We began with a 68-residue helical minibinder, modelled against a short, mostly hydrophobic stretch of an FAD/FMN-containing dehydrogenase from Thiotrichaceae.

The target: MLKKLLFLTLLCFGLNATAFAAELKVGDALPAISLKDQHDKAITVAADVQTLLFAIEKPPSELLNTYLMKQDKDFLTTKKAYFLADISGMPSMITKMFALPNMRERPYSILLAYDAKEAEFMPRQKDHVTLVKVKAGKVDKILFIKDEATLVDNF

The starting design: QSPADYYFEQIVSEESQRAFAGDPEIRALIWRLYQEGRLTDELFVEIMERFFNGASVAEIEEFVRRRQ

Predicted starting complex, target first:
């Protein structure tokens, strides 16, 4: 089993040079997710995760950060939730000068995709937070949210 | 990798990176241009080159103003 999986993985890398990874849909199993947070700490999304929150751009990320800053510092941990951000479109200097220092002031971890391929599995809409509810390692619900009231209702 | 990211990460020393990134007036200028969508890779490199060649931030802002 393990040897066949490793062999198949090598063949899949060759095939994946021509294929684009599909975005998550309801019913899909979550992929393994390991990213570094804003403090360069490697974080692996736990098997009992209940909620994934995802933002790419400033209005959705401000919505999330504004809400989370109102909560206890361990709110994400208590809710078995993770905040993922795709920063791959940000110039490296902007990331170093502004984004990382600001994120380091937050009391919660933000899992960062520096390469777009690291977060391409996350569904997205312009100007929306993506909220994915998870049950038993599978996608239960996908919402696109642009206001705090809807965000609150779905935690 | 963008040309500006390549220039910054591969050509500019870490000491120079800290001097540029830590300058309050440079930070304000870069942030403003970035928010306005005016910070092209070319402009970013030109701003950095002028700074490292000893231009004052006032001179750099004048240069930027002349470009629109």
């Amino acid at each position: 089993m393990l040897k066949k999986l490793l062999f198949l993985t090598l063949l899949c890398f060759g095939l994946n040079a021509t294929a684009f990874a599909a975005e998550l849909k309801v019913g899909d199993a979550l992929p393994a997710i390991s990213l570094k947070d804003q403090h360069d700490k490697a974080i692996t999304v736990a098997a009992d995760v209940q909620t994934l929150l995802f933002a790419i751009e400033k209005p959705p990320s401000e919505l999330l950060n504004t809400y989370l800053m109102k909560q206890d510092k361990d709110f994400l941990t208590t809710k078995k939730a993770y905040f993922l951000a795709d920063i791959s479109g940000m110039p490296s200097m902007i990331t170093k000068m502004f984004a990382l220092p600001n994120m380091r002031e937050r009391p919660y971890s933000i899992l960062l995709a520096y390469d777009a391929k690291e977060a391409e599995f996350m569904p997205r809409q312009k100007d929306h937070v993506t909220l994915v509810k998870v049950k038993a390692g599978k996608v239960d619900k996908i919402l696109f949210i642009k206001d705090e009231a809807t965000l609150v209702d779905n935690f | 990798q963008s040309p500006a990211d390549y220039y910054f990460e591969q050509i500019v020393s870490e000491e120079s990176q800290r001097a540029f990134a830590g300058d309050p007036e440079i930070r304000a200028l870069i942030w403003r241009l970035y928010q306005e969508g005016r910070l092209t890779d070319e402009l970013f490199v030109e701003i950095m080159e002028r700074f490292f060649n000893g231009a004052s931030v006032a001179e750099i802002e004048e240069f930027v103003r002349r470009r629109q």

That stretch ran from Pro91 to Phe98, and residues in this range always belong to the target. The binder's Phe8, Phe20 and Phe44 surrounded Met93, its third helix lay across Pro91, Ile94, Met97 and Phe98, and its first helix hydrogen-bonded to Ser92. Every structure and outcome here was computed, not measured.

## Candidate 1

First came glutamate in place of Gln17, which grazed Lys96, and glutamine in place of Phe44, which rested against Met93 from helix 4. The pair ranked far higher and became the running best. Gln44 touched Pro91 and Met93 and hydrogen-bonded to the backbone of Ser92 and Met93. An amide can satisfy backbone groups as a phenyl ring cannot, though neither mutation was tested alone.

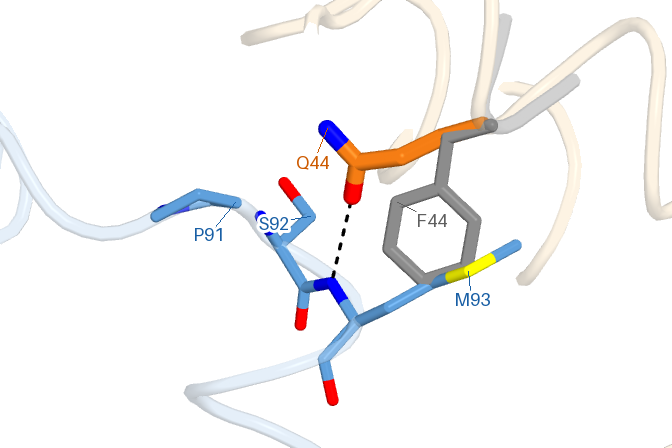
Glutamine (orange) in place of Phe44 (gray, overlaid), beside target Pro91, Ser92 and Met93 (blue). These views use one predicted model apiece and draw its polar contacts as dashes; only those that persist from model to model count as bonds in the text.

## Candidate 2

Next was tyrosine in place of Phe20, a helix 2 contact for Met93. It was predicted to impair binding severely. Tyr20 reached both Met93 and Met97, while the binder's Arg27 stopped packing against Met97. Perhaps the added hydroxyl crowded this greasy spot.

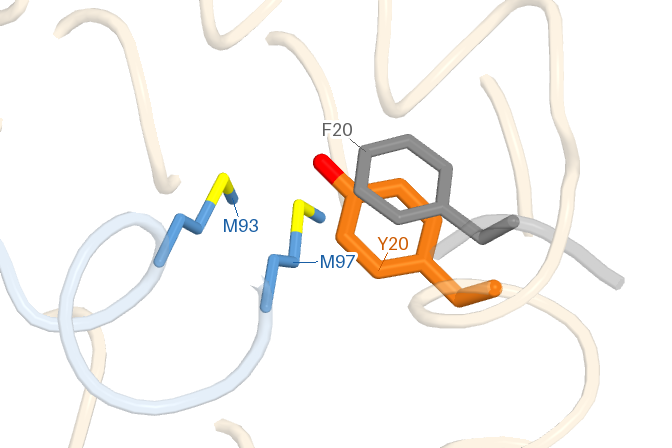
Tyrosine in place of Phe20, with target Met93 and Met97.

## Candidate 3

Helix 1 received threonine in place of Ala4, which brushed Ser92, and glutamate in place of Phe8, now lying against Lys96. These were predicted to be tolerated, leaving the running best unchanged. Neither new residue held a contact. Ser92 lost hydrogen bonds from the binder's Ser2 and Asp5 but gained one from Gln44, possibly compensating.

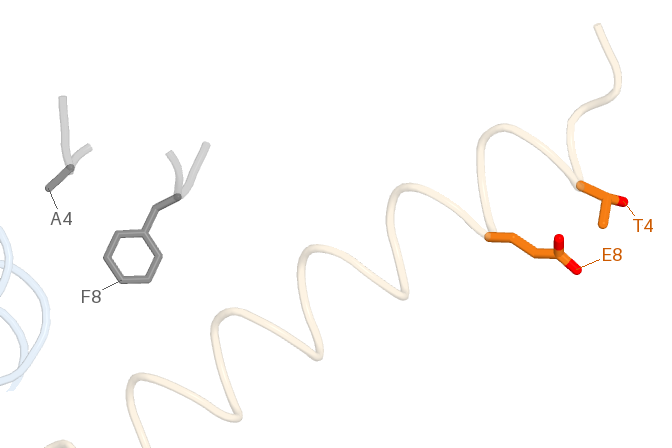
Glutamate in place of Phe8 and threonine in place of Ala4, overlaid.

## Candidate 4

This candidate combined isoleucine in place of Asp5, histidine in place of Phe8 and glutamate in place of Tyr34. Asp5 had bonded to Ser92, Phe8 had touched Lys96, and Tyr34 had covered Pro91 and Ile94. The calculation strongly disfavored it. No reliable arrangement emerged, so contacts could not single out a cause.

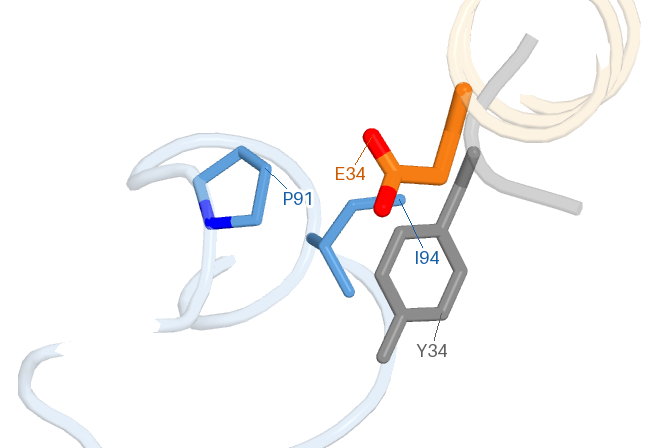
Glutamate in place of Tyr34, with target Pro91 and Ile94.

## Candidate 5

Helix 3 took valine in place of Ile30, which spanned Met93 and Met97, and isoleucine in place of Tyr34, over Pro91 and Ile94. The design ranked far lower and could not be placed with confidence. Losing Tyr34 was again a suspect.

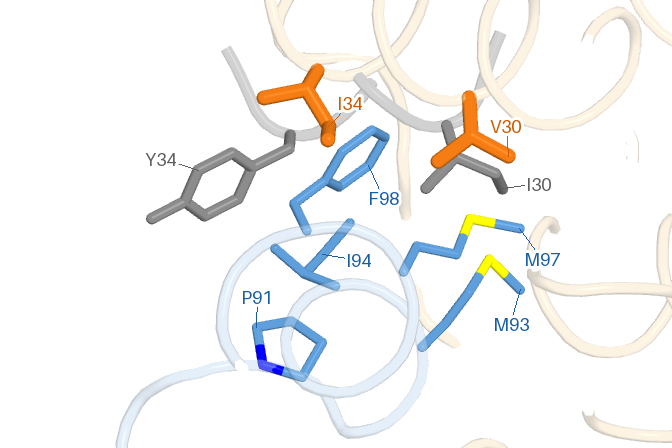
Valine in place of Ile30 and isoleucine in place of Tyr34, with target Pro91, Met93, Ile94, Met97 and Phe98.

## Candidate 6

Then came a single mutation facing Pro91 and Ile94: arginine in place of Tyr34. It was predicted to be highly damaging, and the binder's position was again uncertain. Those nonpolar residues probably suit a broad ring better than a flexible, charged chain.

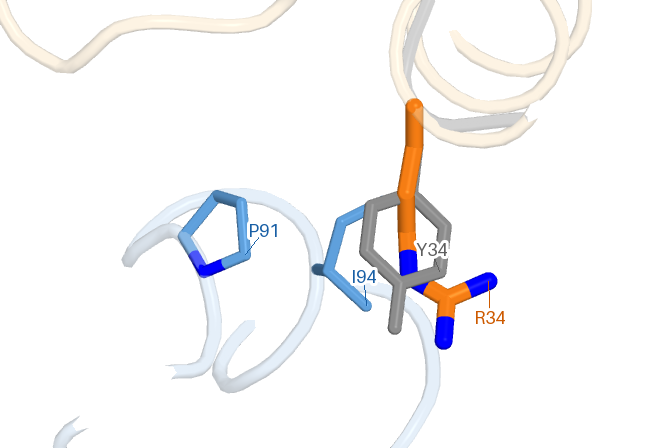
Arginine in place of Tyr34, overlaid on the earlier pose beside target Pro91 and Ile94.

## Candidate 7

Back on helix 2, leucine went in place of Phe20, against Met93. This was predicted to improve binding and became the running best. Leu20 touched Met93 and Met97, the binder's Ala21 gained contact with Met97, and Phe8 reached Ser92. A smaller hydrophobic side chain may have let its neighbors settle closer.

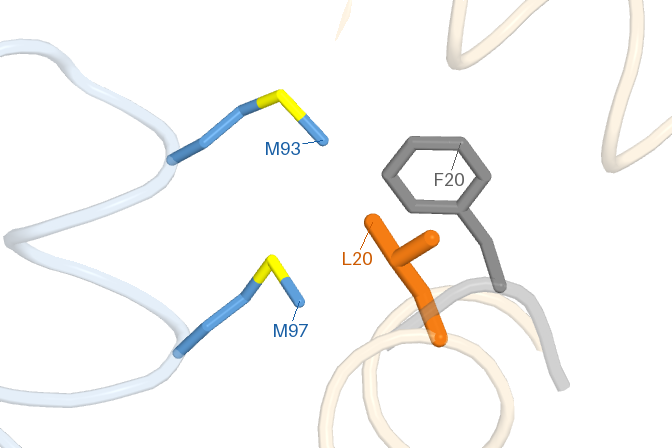
Leucine in place of Phe20, with target Met93 and Met97.

## Candidate 8

Here we had alanine in place of Asp5, Ser92's partner; glutamate in place of Phe8, which touched Ser92, Met93 and Lys96; and tyrosine in place of Trp31, which covered Ile94 and Phe98. Together they were predicted to diminish binding sharply. Positions 5 and 8 disengaged, and Tyr31 kept only Phe98. A new salt bridge from the binder's Glu17 to Lys96 apparently could not offset those losses.

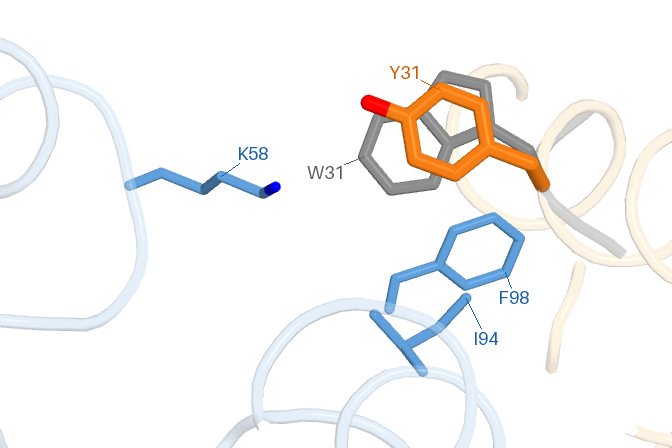
Tyrosine in place of Trp31, with target Lys58, Ile94 and Phe98.

## Candidate 9

On helix 4, isoleucine went in place of Met48, another neighbor of Met93. The candidate ranked far lower. Ile48 still touched Met93, so the contacts did not explain the drop.

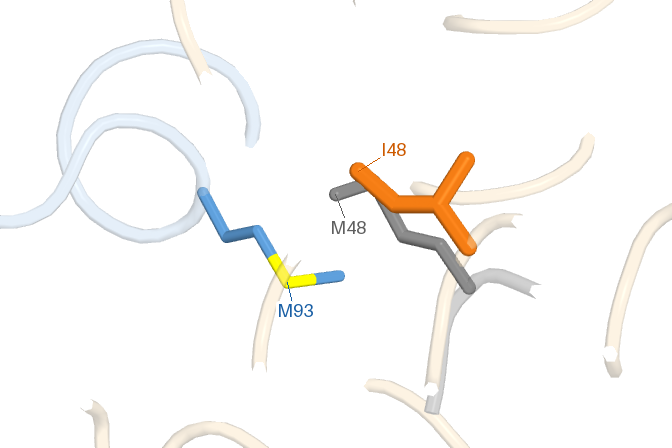
Isoleucine in place of Met48, with target Met93.

## Candidate 10

Three mutations followed: aspartate in place of Ser2, which skimmed Ser92; isoleucine in place of Phe8, against Ser92, Met93 and Lys96; and lysine in place of Glu17, against Lys96. The set was heavily disfavored by the calculation. None kept a steady contact, and the binder's Leu20 and Ala21 lost Met93 and Met97, respectively. Lost packing and repulsion between the lysines may both have contributed.

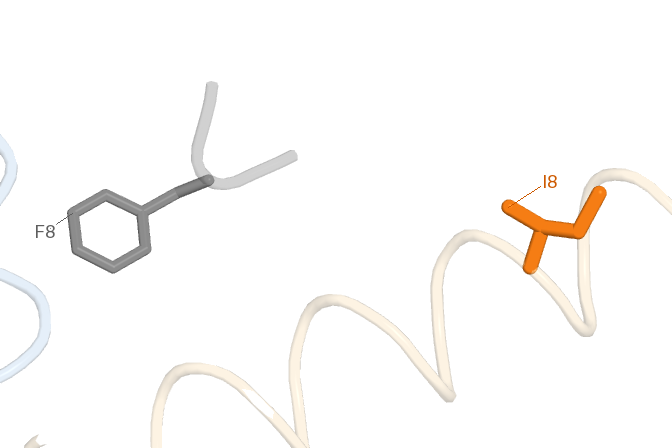
Isoleucine in place of Phe8, overlaid.

## Candidate 11

This design carried methionine in place of Gln1, which had no lasting contact, and glutamate in place of both Asp5, bonded to Ser92, and Phe8, against Ser92, Met93 and Lys96. It was predicted to impair binding greatly. None of the three engaged the target, and Leu20 and Ala21 lost the same contacts as before. The Glu17 salt bridge to Lys96 returned, again seemingly insufficient.

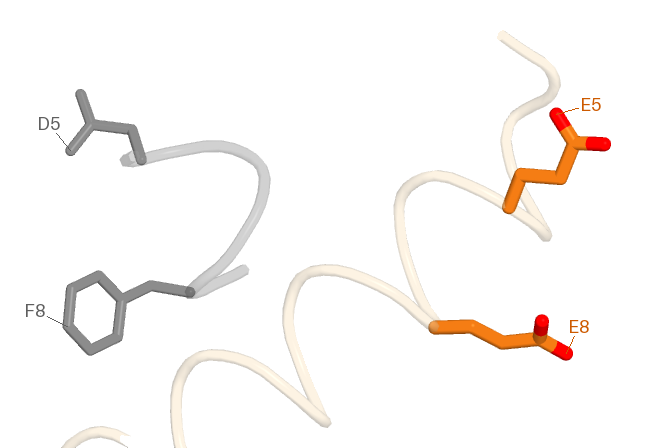
Glutamate in place of both Phe8 and Asp5, overlaid.

## Candidate 12

What about glutamine in place of Tyr34, over Pro91 and Ile94? It ranked lower. Gln34 retained both contacts, but a slim, polar side chain probably covered them less well than the ring.

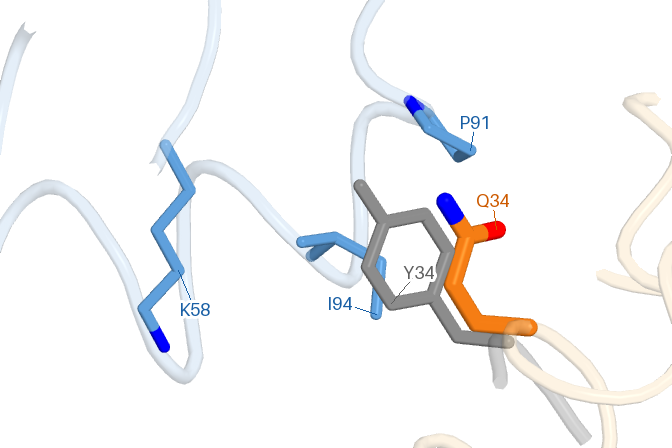
Glutamine in place of Tyr34, with target Lys58, Pro91 and Ile94.

## Candidate 13

Next came tyrosine in place of Phe8, against Ser92, Met93 and Lys96; glutamate in place of Ser16, off the interface; and valine in place of Ile30, against Met93, Met97 and Phe98. The combination was predicted to boost binding and became the running best. Tyr8 kept all three partners, Glu16 stayed unengaged, and Val30 gave up Phe98. With no contacts gained, neither the reason nor the responsible mutation was clear.

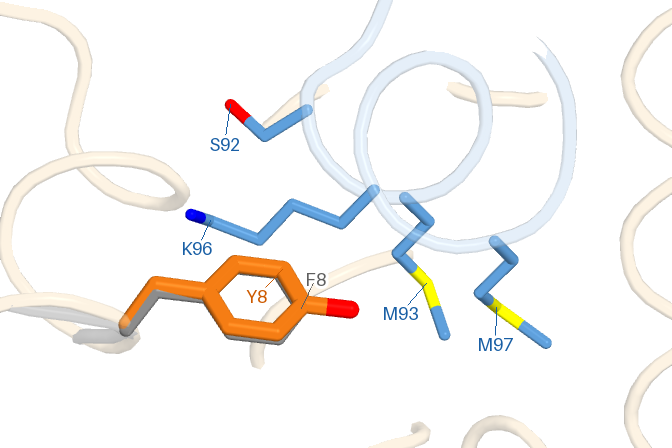
Tyrosine in place of Phe8, overlaid beside target Ser92, Met93, Lys96 and Met97.

## Candidate 14

Glutamate then went in place of Tyr8, which lay across Ser92, Met93 and Lys96. The mutation was predicted to be damaging. Glu8 held no contact, Asp5 lost its bond to Ser92, and Leu20 shifted from Met93 to Met97. Glutamate had been tolerated in candidate 3, perhaps because the ring it replaced there touched only Lys96.

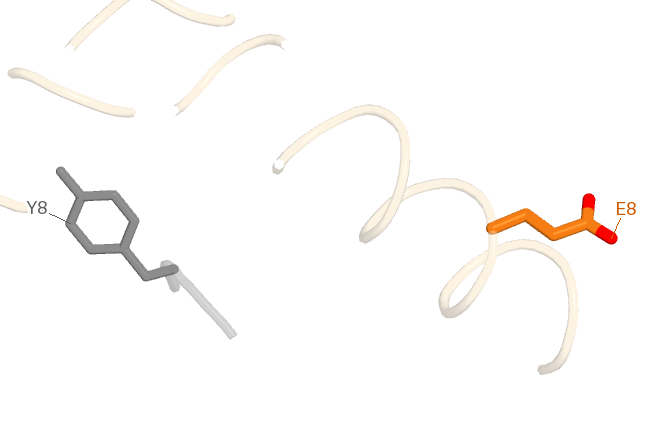
Glutamate in place of Tyr8, overlaid.

## Candidate 15

This candidate paired serine in place of Asp5, bonded to Ser92, with tryptophan in place of Leu20, against Met93. It ranked far below the running best. Ser5 only grazed Ser92, while Trp20 reached Met93 and Met97. The lost hydrogen bond, excess bulk at position 20, or both could have been responsible.

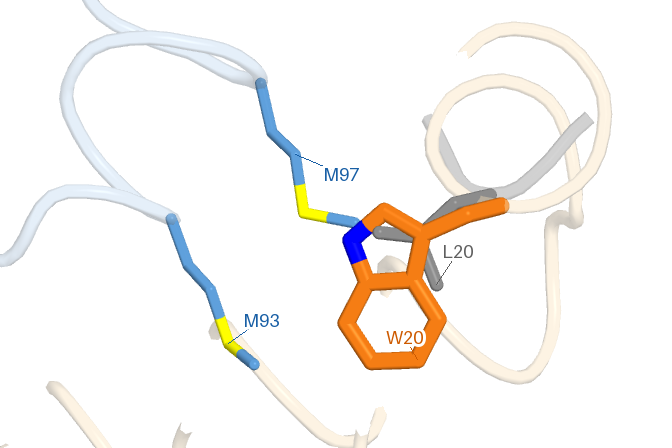
Tryptophan in place of Leu20, with target Met93 and Met97.

## Candidate 16

Here leucine went in place of Trp31, over Ile94 and Phe98, and tyrosine in place of Gln44, which bonded to the backbone of Ser92 and Met93. The calculation strongly disfavored the pair and gave no trustworthy placement. Removing a broad aromatic surface and a polar anchor together was plausibly too much.

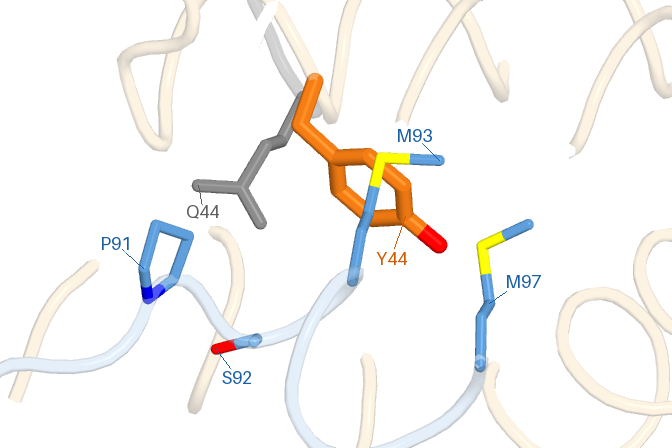
Tyrosine in place of Gln44, overlaid on the earlier pose beside target Pro91, Ser92, Met93 and Met97.

## What the predictions favored

The best design overall was candidate 13, which ranked far above the start and carried Tyr8, Glu16, Glu17, Leu20, Val30 and Gln44.

Its sequence: QSPADYYYEQIVSEEEERALAGDPEIRALVWRLYQEGRLTDELQVEIMERFFNGASVAEIEEFVRRRQ

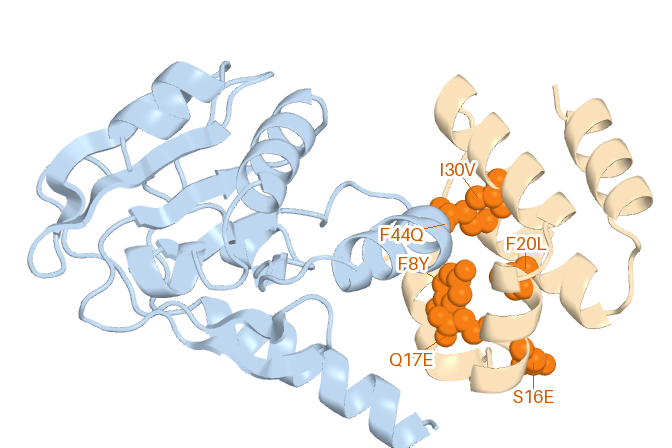
The final complex, with the target pale blue, the binder pale orange and side chains changed from the start as orange spheres.

So what did this target want? The predictions favored a hydrophobic cradle with a polar edge. On the binder, Leu20, Ala21 and Val30 offered modest aliphatic side chains to Met93 and Met97. Trp31 and Tyr34, helped by Leu39, covered Pro91, Ile94 and Phe98, while a ring at position 8 spanned Ser92, Met93 and Lys96. Gln44 and Arg27 hydrogen-bonded to the target's backbone, and Asp5 to Ser92.

The calculation argued against giving up the ring at position 34, putting tyrosine at 20 or isoleucine at 48, and introducing glutamate at 8 once that ring was fully engaged. Replacements for Asp5 and Trp31, and tryptophan at 20, also fared poorly, though they were tried only alongside other mutations.